# Tuning a minibinder for ribosomal protein uS9

The target is the bacterial small ribosomal subunit protein uS9: MSNVTAVGRRKNATARVILSKGKGQITVNGQAIDRYFDRDVSVMIAMQPLELTETTSQFDIAARCDGGGKSGQAGALRHGIARALNAMDAESYRSALKSAGLLTRDSRMVERKKYGQPGARKRYQFSKR

The starting design is a 63-residue helical minibinder: MSEEEKEEINEKLDGIHIVLFTMLDILEARVKAGEGDQEELKEMIRIVKSLTRIVHRMQRALD

Modelled complex:
């Protein structure tokens, strides 16, 4: 047994990724990745961690995506693949994945975890104007 | 809630996502293979998908 499992997330989308040694076959929800994602850019986004680490032909990936839209799912899948590669062999892959920012979720929707000052200051005019 | 507590809960919720997605893989494979009661399998799939939405909402609530 040499599978690695990881979860990726992007906004409302979640991807569970199972990474195993193989020949570069990637399926999403039971379909080939290029059939599941209608747009070539989504396939390219999802495969970035594999291309960055030059491992596209070394691993098979079976993924399941849920939530959000196809664009969000592609981002979730990218994140999950990066985390799976890091879990598989952090010594080999972590530095490249981390410096490209692929190990962190794009958290623009949750960028502020605590709101002390939501902006620079209150912009409201209090009776002055 | 502390960042450590949120992270711990999210890790557990990720684990639940893995189980639910594995159940979906198994159920959908049986549907595709024509094995078993197809309407029962489809209902189970609907139930498991409902659970994944609940887990997703819980993770969003932590963020």

The site centres on target strand residues T5, V7, R9, T14, R16, R64 and D66, flanked by loop residues K11, N12 and R105 and helical R83. The binder's first helix presents hydrophobic and acidic side chains, while its second reaches target R9, N12 and D66.

All structures and binding outcomes here are computed predictions, not measurements. Each round mutates the best design so far, called the template, and is judged against it.

## Round 1

It would seem that F21→V lowers predicted affinity. In the first helix, F21 rests against target T14, R16, R64 and D66. The variant has no reliable pose, but valine is probably too short to span that surface.

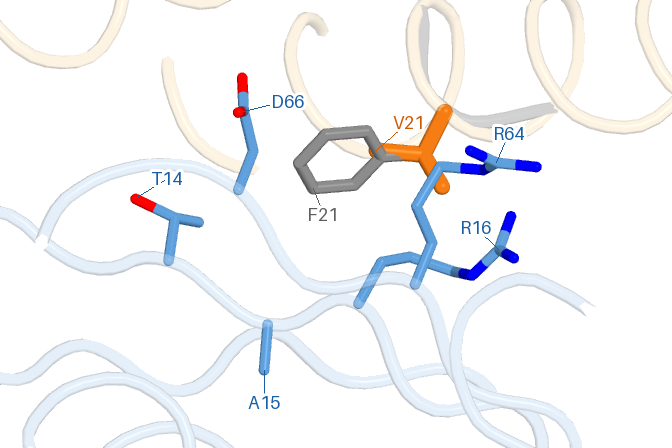
F21→V overlaid on the earlier pose near target T14, R16, R64 and D66, with the old side chain gray, the new orange and target residues blue. In every panel, a dashed line is a polar contact in that particular model; the text follows the consensus of the predictions, so the two can differ.

## Round 2

The short version for H17→L: likely better binding. This first-helix position trades contact with target T14 for packing against V7, a plausible gain from pairing two aliphatic side chains. Binder R53 also gains a salt bridge to target D66, while T52 loses its hydrogen bond there. L17 joins the template.

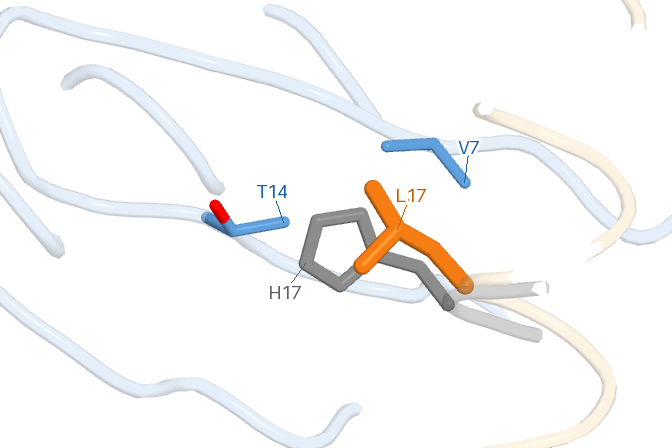
H17→L beside target V7 and T14.

## Round 3

My guess is that D25→S, T52→F and H56→Q together greatly weaken predicted binding. Serine cannot keep D25's salt bridges to target R16 and R64. On the second helix, T52 only grazes target D66, while H56 contacts R9, K11 and N12. No dependable pose emerges, and the three effects cannot be separated.

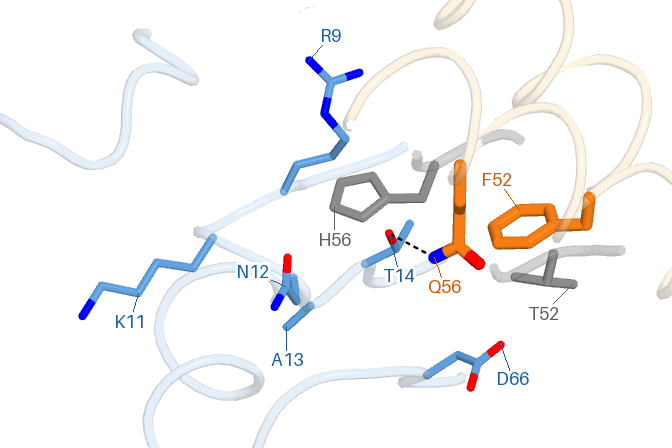
H56→Q and T52→F near target R9, N12 and D66.

## Round 4

With D25→N, R60→S and D63→E, the binder is expected to bind far less tightly, and its placement becomes uncertain. In the template, R60 hydrogen-bonds to target K11 and N12, and terminal D63 pairs with target R105. Position 25 again loses its charge, making it a suspect, though an unproven one.

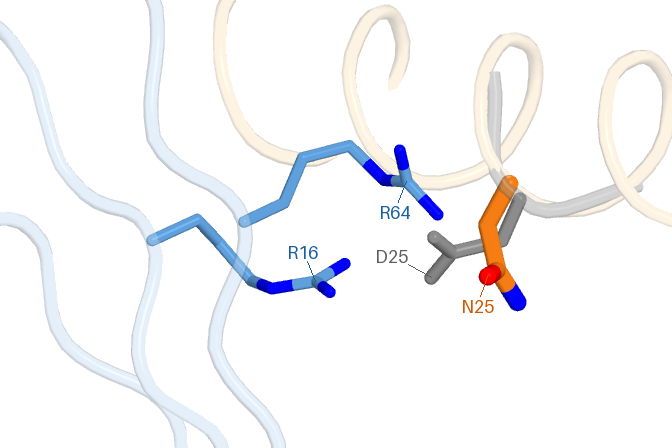
D25→N overlaid on the earlier pose beside target R16 and R64.

## Round 5

Consider I18→T. Relative to the template, predicted affinity is lowered. I18 lies against target T5 and V7. The variant cannot be placed reliably, but the smaller, more polar threonine presumably covers this patch less well.

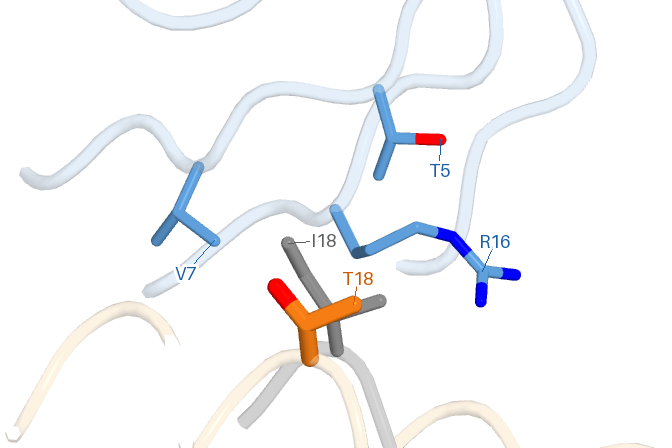
I18→T near target T5, V7 and R16.

## Round 6

It would seem that H56→T, R60→I and D63→E leave predicted affinity much higher. T56 retains packing against target R9 and N12 and hydrogen-bonds to T14 instead of the K11 backbone. I60 replaces arginine's hydrogen bonds with packing against target N12, and E63 lacks D63's bridge to R105. Binder E7 now pairs with target R105 and L17 reaches T14, while D14 and Q59 lose contacts with R9.

Compact, neutral side chains may suit this positively charged loop, though no single mutation can be credited. All three enter the template.

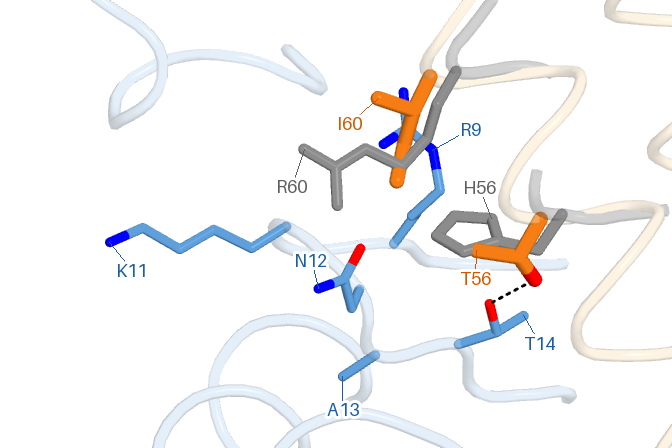
H56→T and R60→I near target R9, K11, N12 and T14.

## Round 7

The short version for N10→M, R57→E and I60→Q: likely worse binding. M10 only brushes target R105, against which N10 packs, and position 57 makes no lasting contact either way. Q60 hydrogen-bonds to target K11 and N12, but binder E7 loses target R105, L17 loses T14, and T56 loses its packing on N12. The new bonds apparently do not compensate.

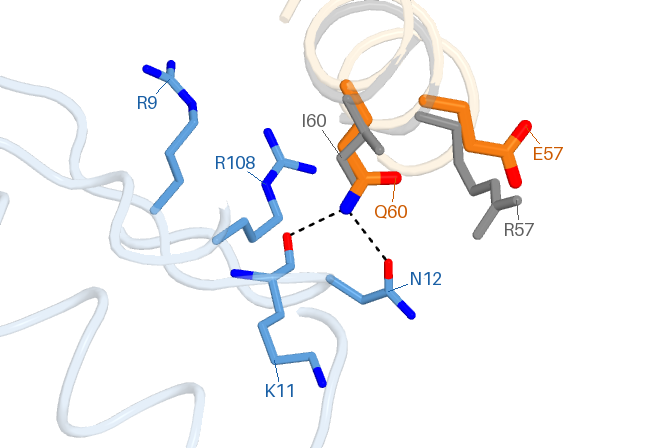
I60→Q and R57→E near target R9, K11, N12 and R108.

## Round 8

My guess is that D14→N, F21→Y and Q59→R sharply weaken predicted binding. Binder D14 packs against target V7 and forms a salt bridge with R83, which asparagine cannot do. Tyrosine adds a hydroxyl to the central ring, and R59 brings positive charge near target R9 and R105. With no trustworthy pose, any of these could contribute.

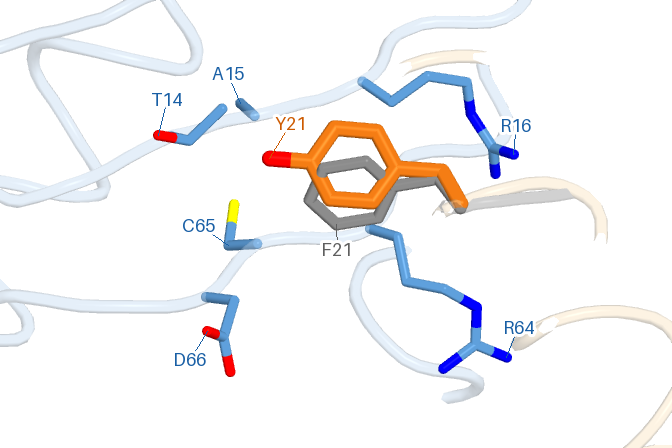
F21→Y overlaid on the earlier pose near target T14, R16, R64 and D66.

## Round 9

With I18→L, R57→K and I60→M, the binder is expected to bind much less tightly, and no convincing pose forms. R57 has no stable target contact, so suspicion falls on the isoleucines, which pack against target T5 and V7 (I18) and N12 (I60). Shape may matter as well as hydrophobicity.

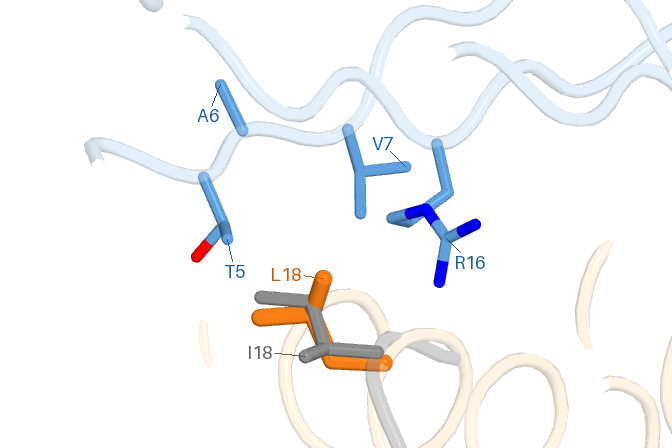
I18→L near target T5, V7 and R16.

## Round 10

Consider E28→H, K49→R and Q59→D. Predicted affinity falls far below the template's. R49 gains a salt bridge to target D66, and D59 gains bridges to R9 and R105. However, H28 keeps only the packing of E28's contact with target R64, and binder E7 loses R105. Those lost charge pairs may matter, but the contacts do not readily explain so large a drop.

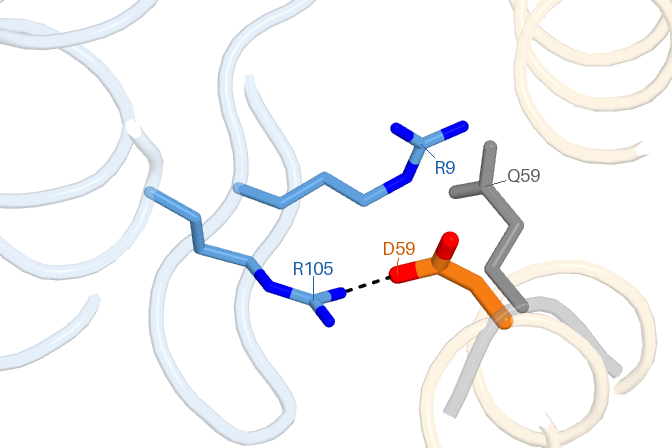
Q59→D beside target R9 and R105.

## Round 11

It would seem that F21→W leaves predicted affinity much lower. The pose is uncertain, but the larger ring probably fits poorly among target T14, R16, R64 and D66. Together with valine, this suggests a narrow size preference.

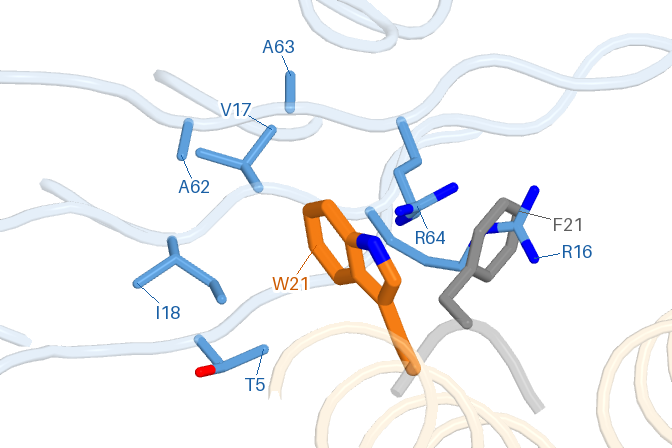
F21→W near target T5, R16 and R64.

## Round 12

The short version for F21→Y, T22→K and Q59→E: likely far worse binding, with no reliable pose. Binder T22 lies at the edge of target R16, where lysine could be repelled, and Q59 only skims R9 and R105. Tyrosine again arrives in company, so its own effect is unresolved.

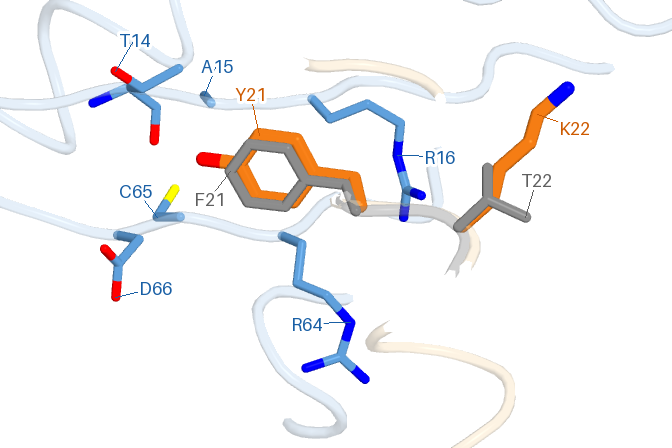
F21→Y and T22→K overlaid on the earlier pose near target R16, R64 and D66.

## Round 13

My guess is that F21→M, T22→G and D25→M greatly weaken predicted binding. The variant cannot be placed with confidence. It removes both the ring and the charge that engage target R16 and R64, and glycine may also destabilize the binder's first helix.

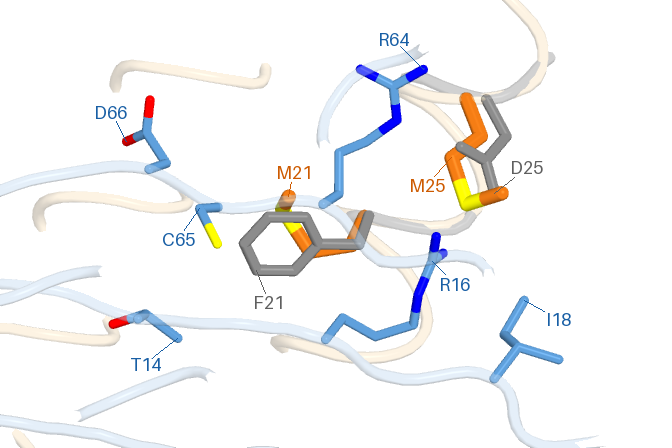
F21→M and D25→M overlaid on the earlier pose near target T14, R16 and R64.

## Round 14

With T56→K, Q59→N and I60→R, the binder is expected to bind far less tightly. K56 exchanges threonine's contacts for backbone hydrogen bonds and a salt bridge to target D66, while binder R53 loses its own bridge there. N59 hydrogen-bonds to target R9, but R60 scarcely meets N12, and L17 loses T14. Long, positive side chains seem a poor trade for close packing.

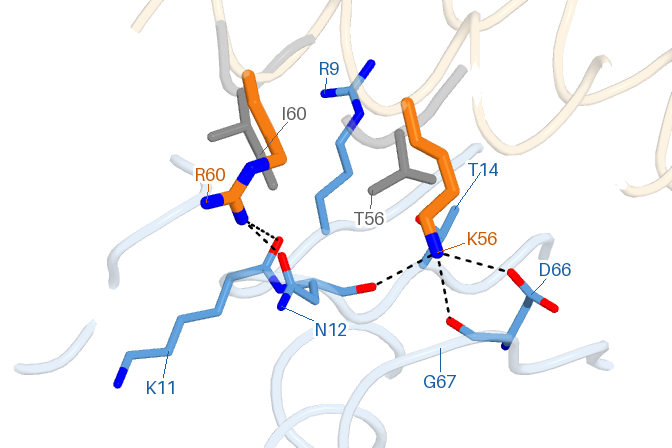
T56→K and I60→R near target R9, N12, T14 and D66.

## Round 15

Consider A33→S, L41→N and T52→V. Relative to the template, predicted affinity is raised. Positions 33 and 41 make no lasting target contact, and V52, like threonine, only grazes target D66. The contacts do not explain the gain. All three mutations are carried forward.

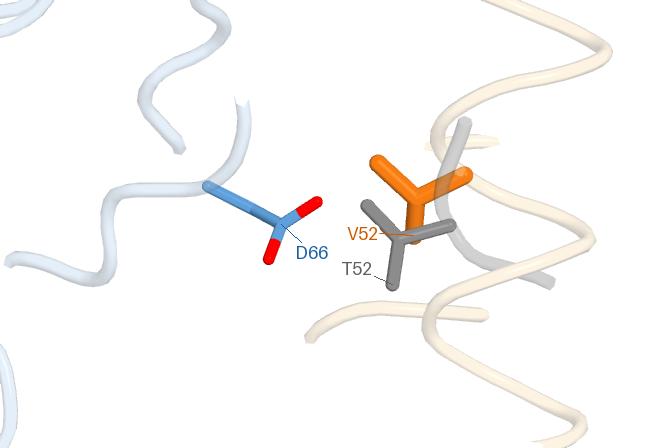
T52→V beside target D66.

## Round 16

It would seem that F21→Y alone leaves predicted affinity much lower. Y21 still packs against target R16, R64 and D66 and adds a hydrogen bond to D66, but it loses T14. Binder L17 also loses target T14, R53 its bridge to D66, and T56 its packing on R9. Accommodating the hydroxyl apparently disturbs the neighbouring contacts, and it may have contributed in rounds 8 and 12.

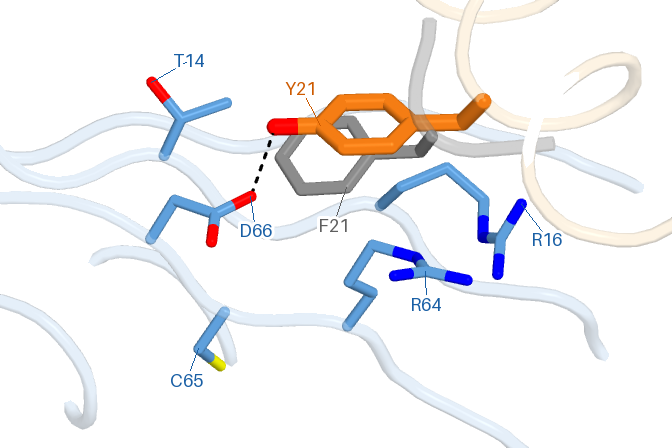
F21→Y among target T14, R16, R64 and D66.

## Round 17

The short version for E4→L, D14→E and R53→M: likely far worse binding, without a dependable pose. E4 has no stable target contact. Methionine cannot keep R53's bridge to target D66, and the longer glutamate may fit poorly where D14 meets target V7, R83 and R105. Either change could be responsible.

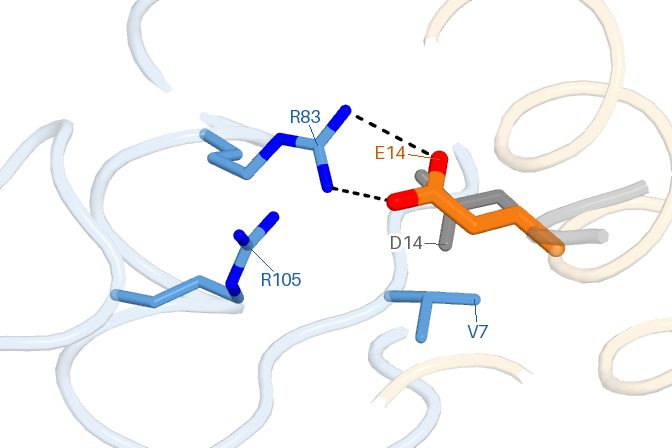
D14→E near target V7, R83 and R105.

## What the target favors

The best design is the round 15 template, predicted to bind far better than the start: MSEEEKEEINEKLDGILIVLFTMLDILEARVKSGEGDQEENKEMIRIVKSLVRIVTRMQIALE

It carries H17→L, A33→S, L41→N, T52→V, H56→T, R60→I and D63→E, and its interface is modelled with confidence.

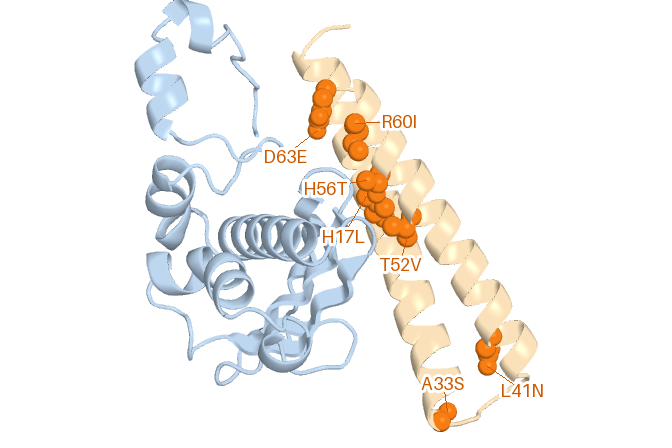
The final complex, with the target pale blue, the binder pale orange and side chains that differ from the start as orange spheres.

The predictions favor a hydrophobic centre on the first helix: L17 against target V7 and T14, I18 against T5 and V7, and F21 among T14, R16, R64 and D66. These preferences have the firmest support, from single mutations.

Around that centre, they favor complementary charges. Binder D14 pairs with target R83 and R105, D25 with R16 and R64, E7 with R105, E63 with R9, and R53 with D66. Near the target's N12 loop, they favor compact, neutral T56 and I60. These assignments rest on modelled contacts and grouped mutations, so they are less certain.

The predictions argue against shrinking, enlarging or hydroxylating F21, making position 18 polar and, more tentatively, altering D14 or D25 or placing long, positive side chains at 56 and 60. They also caution against adding hydrogen bonds or salt bridges at the expense of existing contacts.